The target is N-acetylmuramoyl-L-alanine amidase from Capnocytophaga.

Target sequence: MKFLHYIFLGVLCALPMLGQSQKKPVFKVVLDAGHGGKDPGKVVNKNIYEKDVVLKIVLLVGKKLEAHPDIKVIYTRKTDELIDLYERGAIANRNKADVFVSVHCNAHETQVDGA

Starting minibinder sequence: QEEREVAIDFYFNPDGKFPDDEDFSPELRKAMRIMVEVAKEVARELGVPLKVEIEFDRDGDIPIIDLIVILDLP

Backbone model:
Amino acid sequence: MKFLHYIFLGVLCALPMLGQSQKKPVFKVVLDAGHGGKDPGKVVNKNIYEKDVVLKIVLLVGKKLEAHPDIKVIYTRKTDELIDLYERGAIANRNKADVFVSVHCNAHETQVDGA
Amino acid sequence: QEEREVAIDFYFNPDGKFPDDEDFSPELRKAMRIMVEVAKEVARELGVPLKVEIEFDRDGDIPIIDLIVILDLP
């Protein structure tokens, strides 16, 4: 005697929905470390250039912000490179940033026109 | 347009407290606090006194924060 077992096919619409839903869009921050590459910015102390100080600040800030799942960080640069001024703004627009943060050092004089 | 100077009070607040401003989302306030604390940490590592100024401009489609670290060189 042989038994042939037939498994019926049920319509299964169940989805594993545990922890997959996001409630709202993430908050997008563009971090912009000024200068870079052949543009060192101001000399801060002997062999310390503005481009390096602001990059260190941006990377540390970004790391701390990225620990928060509701925040997305976008960098204009993460290395010693010079990003054109128009490209810095374009990055913010393309990514639909919620805020653009420009980081600079100033040892002395005020800047004309920001942004 | 004439409110571009609002964020300066935040820098020069001698109490060091962030304002409880309705215009700042919880995420933005957290980001600003982190930025100030990191800037102070970096200046301490460099051995240079500093002040931090934040300028806030809401005129455009995307708010702009200028984080200005002022190094007080001897």

Every structure and binding outcome described here was predicted, and none was measured.

The first design made the substitution P63I in the binder's second strand, where the proline had a backbone hydrogen bond to target F100. In its presence, predicted binding was enhanced, and this became the current lead. I63 kept that bond and added one to the backbone of target D98, although binder I62 lost target N93 and A97. Isoleucine has the amide hydrogen that proline lacks, which probably let the strand pairing extend.

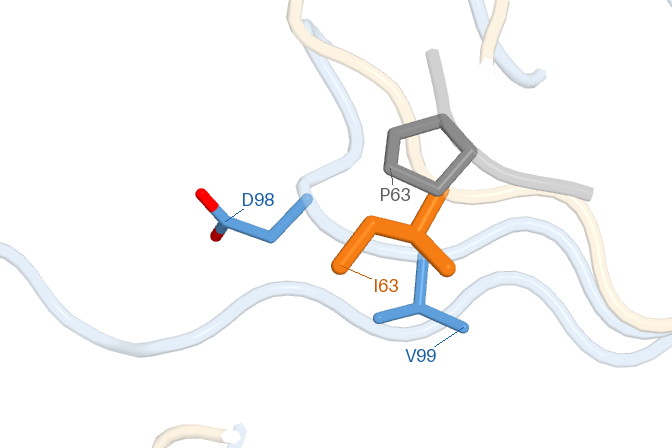
P63I beside target D98 and V99, with the old side chain gray, the new one orange and target residues blue. The close-ups each come from a single predicted structure, whose polar contacts are dashed; the text counts only contacts that most of the models share.

Next came S25F, L46I and I64F. S25 and I64 had grazed target F27 and F100, respectively, while L46, in the first helix, rested on target I48 and V53. Introduced together, they compromised predicted affinity and were dropped. F64 settled against target F100, but neither F25 nor I46 held a contact. Branching closer to the backbone may have cost position 46 its reach.

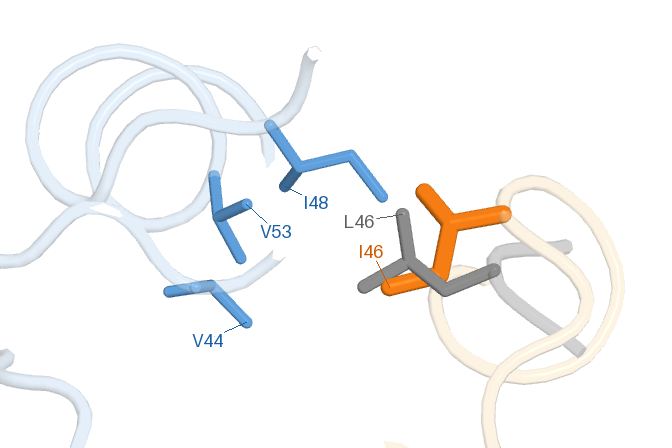
L46I with target V44, I48 and V53.

S25V, A31Y and L67R changed the serine near target F27, a helix alanine against target L65, and a strand leucine that lay on target V103 and paired with the backbone of S102 and H104. The computed effect was strongly unfavorable. The binder shifted to a different pose, with Y31 on target F27, D70 and I71, and V25 and R67 disengaged. Either a charge or a bulky ring at a close hydrophobic contact could have displaced it.

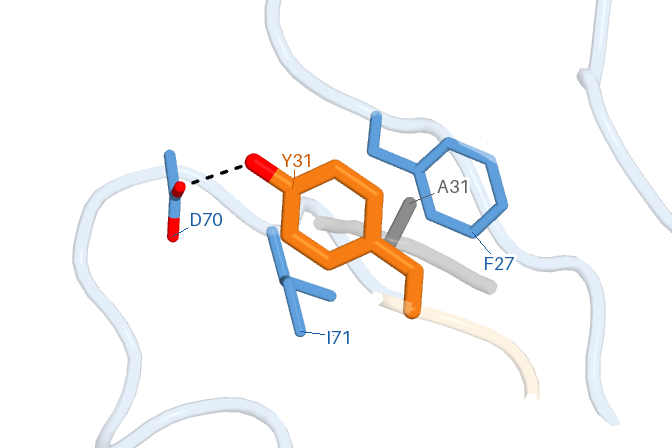
A31Y with target F27, D70 and I71, the old binder laid onto the new pose.

The following design combined A31I, I34T and L73P. A31 had touched target L65, I34 target V61, K64 and L65, and L73 target V44. With these substitutions, affinity was expected to increase, and the design became the current lead. I31 reached target F27 and V29 as well as L65, and T34 kept its predecessor's partners. P73 made no lasting contact, and binder L71 lost its backbone bond to target N106. Better filling of the hydrophobic patch by I31 is a plausible cause, though it was not isolated.

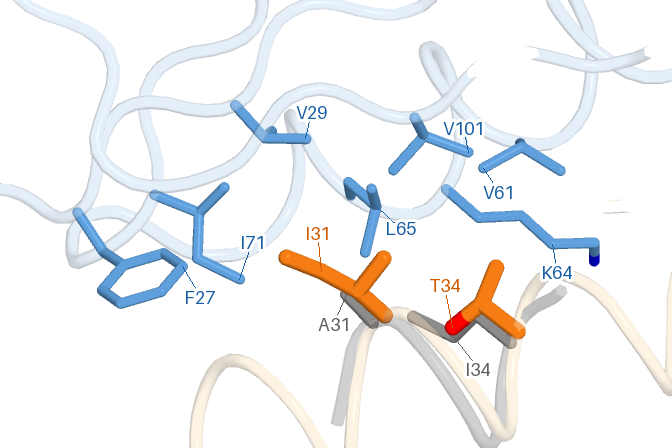
I34T and A31I among target F27, V29, V61, K64, L65, I71 and V101.

E27L, I62A and L67F came together. E27 had lain against target F27 and I71, near the like charge of D70, while I62 touched target A92 and V99, and L67 target V103. In the model the combination appeared neutral, and the current lead stood. L27 contacted target F27, D70 and I71, F67 preserved the leucine's interactions, and A62 only skimmed target A97 and D98. Relief of repulsion may have offset lost packing.

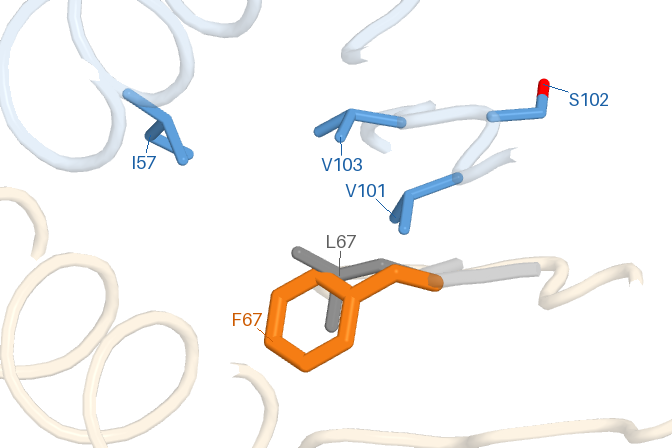
L67F with target I57, V101, S102 and V103.

I68V shortened a strand residue that had only brushed target H104. It was evaluated alone, and the prediction was neutral, so it was not kept. V68 met target N106 and binder E41 formed a salt bridge with target K64, while binder L46 lost target I48. The extra methyl group seemed to matter little.

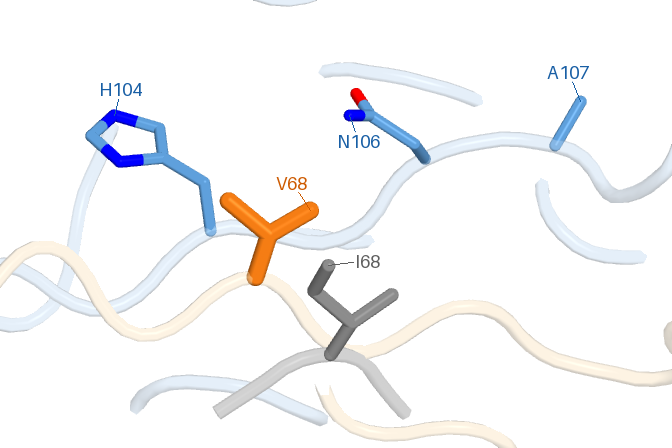
I68V beside target H104, N106 and A107.

D61S replaced a loop aspartate in marginal contact with target D98. With the serine present, predicted binding was unaffected, and the current lead stayed. S61 was just as peripheral, and binder I62 lost target A92. Any repulsion between the two aspartates had probably been weak.

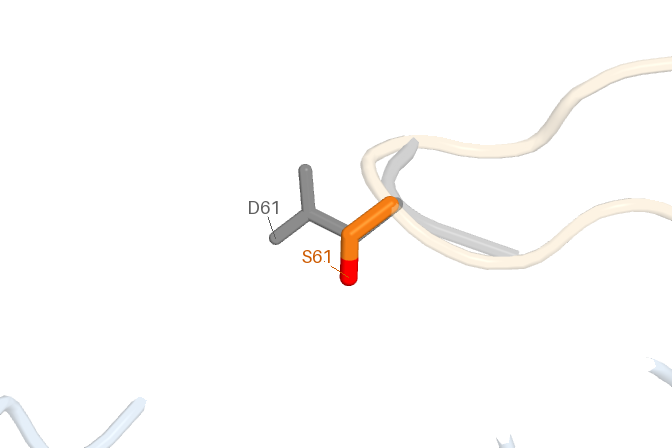
D61S, the old binder laid onto the new pose, with no target residue near enough to draw.

F24G, K30R and V48Y followed. Loop residue F24 had no stable target partner, and V48 grazed target N45. K30 had hydrogen-bonded to target H68, leaned on H68 and I71, and formed a salt bridge with D70. Introduced into the binder, the substitutions improved predicted affinity and were carried forward as the current lead. R30 kept the lysine's contacts except the salt bridge, Y48 lay against target V44, and G24 stayed out of contact. Binder L71 regained its backbone bond to target N106, and binder D72 bonded to the backbone of target H108, while binder L28, M35 and L46 lost target V99, V61 and I48, respectively. Firmer anchoring around Y48 and the binder's tail may explain the gain, but no single substitution can be credited.

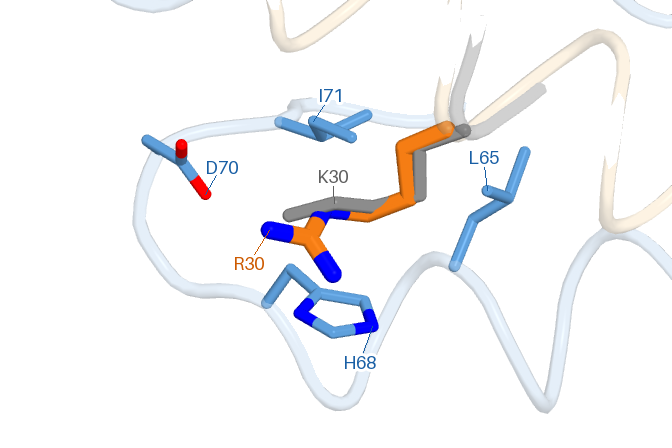
K30R with target L65, H68, D70 and I71.

E55S, D59Q and D61S removed acidic groups. E55 and D59, in the first strand, had no persistent target contact, and D61 sat at the edge of target D98. The effect on modelled binding was unfavorable. The new residues were similarly remote, yet binder R30 lost target I71, L71 lost target V44, and D72 lost its bond to the target H108 backbone, while other packing appeared. Since D61S had been neutral earlier, the strand substitutions are the likelier cause, by a route the contacts do not reveal.

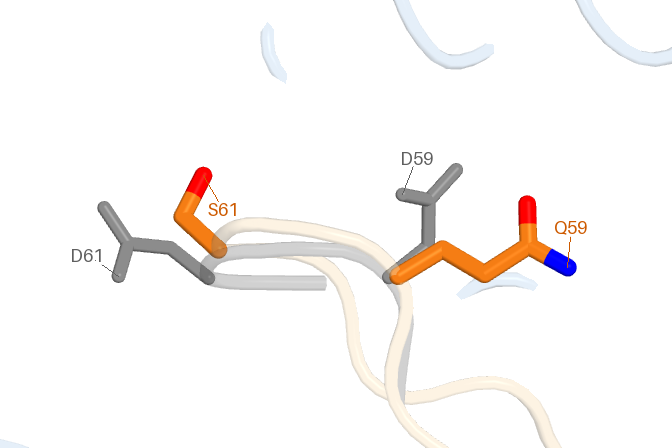
D61S and D59Q, the old binder laid onto the new pose, with no target residue in drawing range.

V38Y, V42F and I64G altered both helix and strand. V38 had nestled among target I57, L60, V61 and K64, V42 against target I57, and I64 against target F100. Affinity was predicted to fall sharply. The binder could not be placed reliably, so there were no new contacts to read. The rings may have crowded the target helix, and glycine may have loosened the strand.

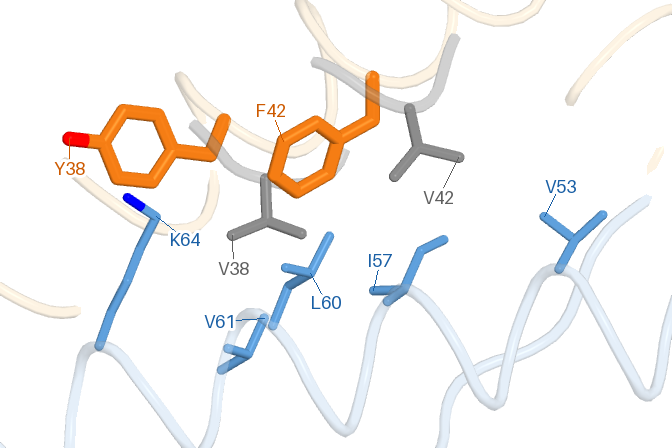
V38Y and V42F, laid onto the earlier design's pose, with target V53, I57, L60, V61 and K64.

Another design carried L46F, L67M and D72A. The leucines had touched target V53 and V103, respectively, and D72 had hydrogen-bonded to target H108. By the prediction, the set compromised binding. F46 stayed on target V53 and M67 added target I57, but A72 let go of the target and binder Y48 left target V44. Those losses may have outweighed the contacts gained elsewhere.

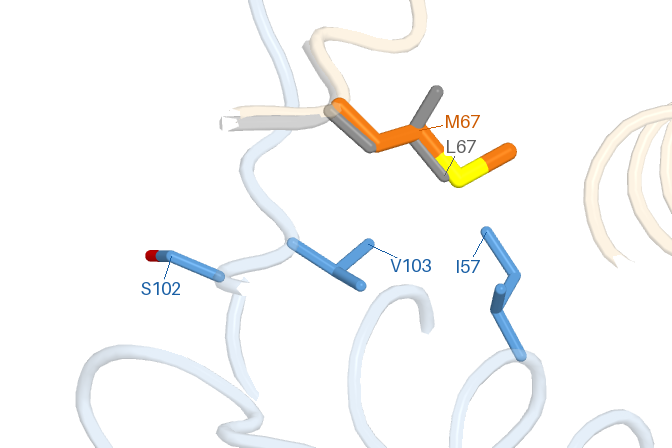
L67M with target I57, S102 and V103.

T34Q, V42I and L67W enlarged residues that had rested on target V61, K64 and L65, on target I57, and on target V103, in that order. They were evaluated together, and the computed verdict was strongly unfavorable. W67 additionally reached target I57 and V61, but Q34 lost target V61 and I42 moved to target K56. Binder L46 and Y48 came away from target V53 and V44, suggesting that the added bulk wedged the helix outward.

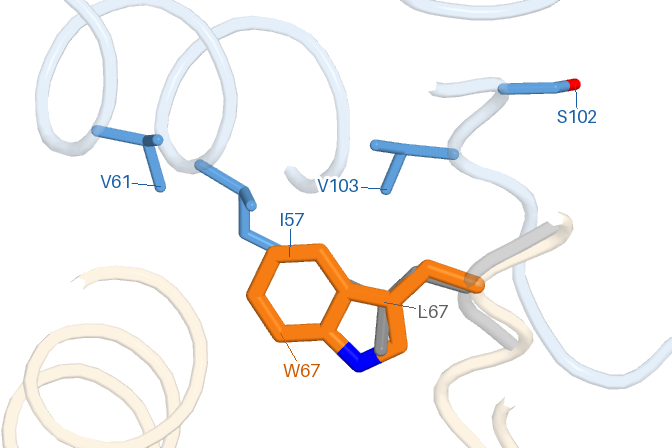
L67W among target I57, V61, S102 and V103.

S25R, E27D and E45R were next. S25 had skirted target F27, E27 had touched target F27 and I71, and E45 had a salt bridge with target K56. In their presence, predicted binding was diminished. R25 found no partner, D27 lost target I71 while remaining near D70, and R45 put a positive charge beside target K56. Turning that attraction into repulsion probably contributed.

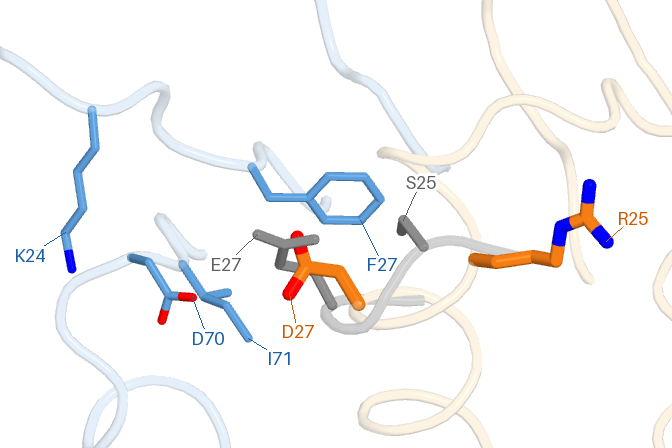
E27D and S25R with target K24, F27, D70 and I71.

S25T, L28F and D61E changed residues with only glancing contacts: S25 with target F27, L28 with target F27 and V99, and D61 with target D98. Together they gave a greatly reduced predicted affinity. F28 pressed on target V99, T25 and E61 remained marginal, and binder D72 lost its bond to the target H108 backbone. Other contacts were gained, so the size of the drop is unexplained.

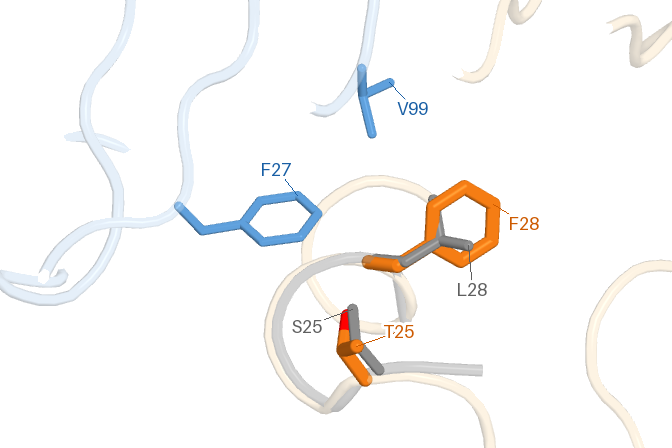
L28F and S25T beside target F27 and V99.

D66L replaced a strand aspartate that had lightly touched target S102 and H104. The computed effect was neutral, and it was not adopted. L66 lay more fully against both residues, which suggests that extra hydrophobic contact at this spot was worth little.

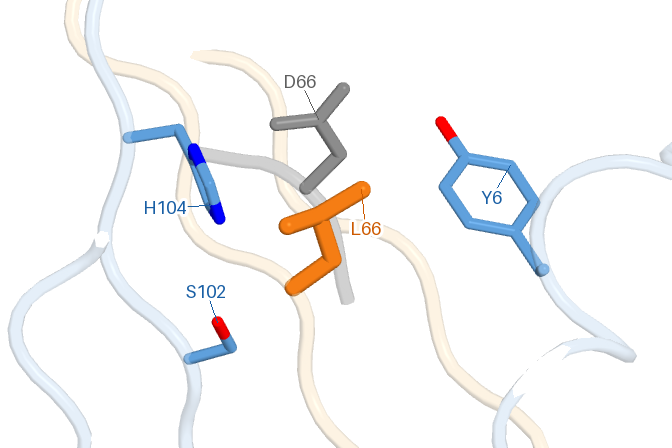
D66L with target Y6, S102 and H104.

V69Q changed a strand valine whose backbone paired with target H104 and N106. With glutamine there, affinity was expected to decrease. Q69 retained only the bond to target N106. Valine favors an extended backbone and may have held this end of the strand in position for pairing.

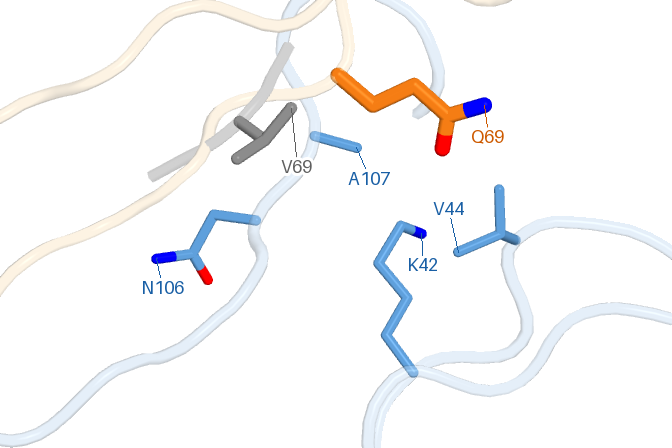
V69Q with target K42, V44, N106 and A107, the old binder laid onto the new pose.

L71T shortened a leucine that sat among target V44, V53 and C105 and made a backbone bond to N106. In the model, it appeared to weaken binding. T71 kept target V44 and hydrogen-bonded to target K42, but gave up the rest. The new polar contact apparently could not replace the leucine's hydrophobic reach and backbone pairing.

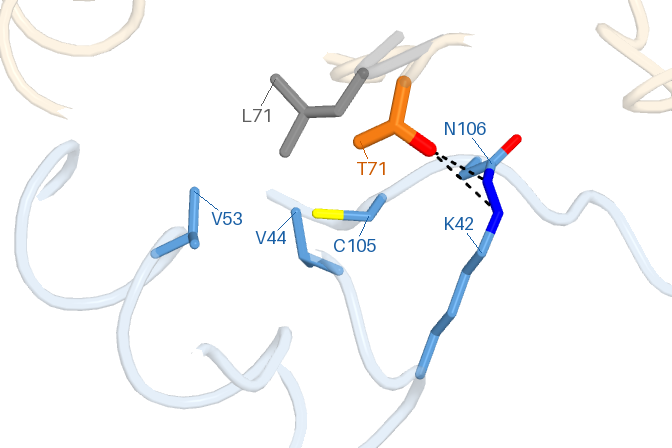
L71T among target K42, V44, V53, C105 and N106.

I64M exchanged the strand isoleucine lying on target F100. Evaluated alone, it was predicted to be unfavorable. M64 still touched target F100, but binder Y48 lost target V44 and D72 lost its bond to the target H108 backbone, despite added packing elsewhere. Phenylalanine and glycine here had also appeared in poorer designs, consistent with a β-branched residue steadying the strand.

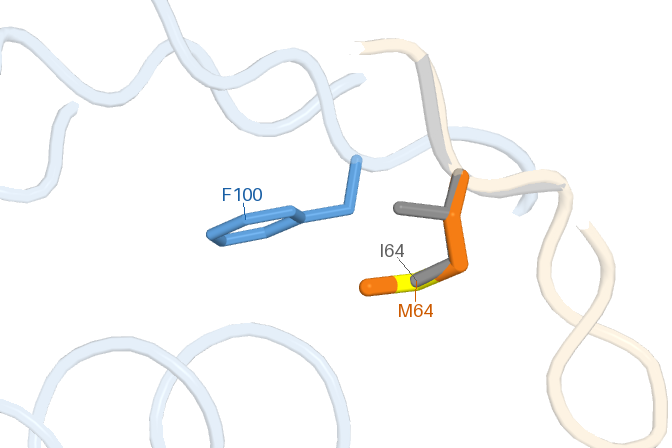
I64M beside target F100.

I31W enlarged the helix residue seated against target F27, V29 and L65. In its presence, predicted binding was greatly diminished. W31 kept target V29 and L65 but traded F27 for V101, while binder M35 lost target V101 and binder R30 lost target I71. The indole was probably too large to fit without disturbing its neighbors, in keeping with the earlier design that had tyrosine here.

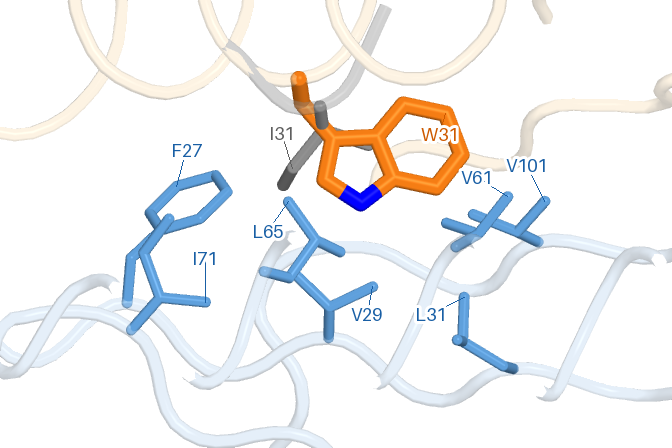
Binder substitution I31W among the target's F27, V29, L31, V61, L65, I71 and V101.

The best design overall was the one that added F24G, K30R and V48Y to P63I, A31I, I34T and L73P. Its predicted binding was far better than that of the starting binder, and its interface was modelled with confidence.

Final sequence: QEEREVAIDFYFNPDGKFPDDEDGSPELRRIMRTMVEVAKEVARELGYPLKVEIEFDRDGDIIIIDLIVILDPP

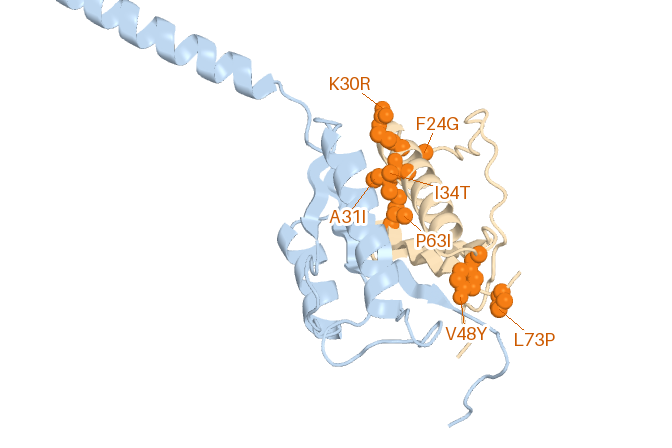
The whole final complex, with the target pale blue, the binder pale orange and side chains that differ from the start as orange spheres.

The predictions favor a binder that pairs a strand with the target backbone from D98 to N106 and lays a helix over the adjoining hydrophobic surface. Binder positions 63, 65, 67, 69 and 71 carry the pairing. Isoleucine is preferred to proline at 63, probably for its free backbone amide, and the β-branched I64 and V69 did better than their replacements. Leucine suits 67, where phenylalanine was tolerated in combination, and 71, where it reaches target V44, V53 and C105.

On the binder helix, the models favor a medium-sized aliphatic residue at 31 against target F27, V29 and L65, compact residues at 34, 38 and 42, an acid at 45 opposite target K56, and leucine at 46. Binder Y48 on target V44 and binder D72 on target H108 appear to secure one end of the interface. Apart from position 31, these helix and loop preferences rest on combined substitutions and are less certain.

The predictions argue against large aromatics at binder 31 and, more tentatively, against rings at 38 and 42, arginine or tryptophan at 67, and a positive charge facing target K56. Added contact at binder 66 or 68 brought no predicted gain, so a close fit that preserves the strand pairing appears to matter more than simply touching more of the target.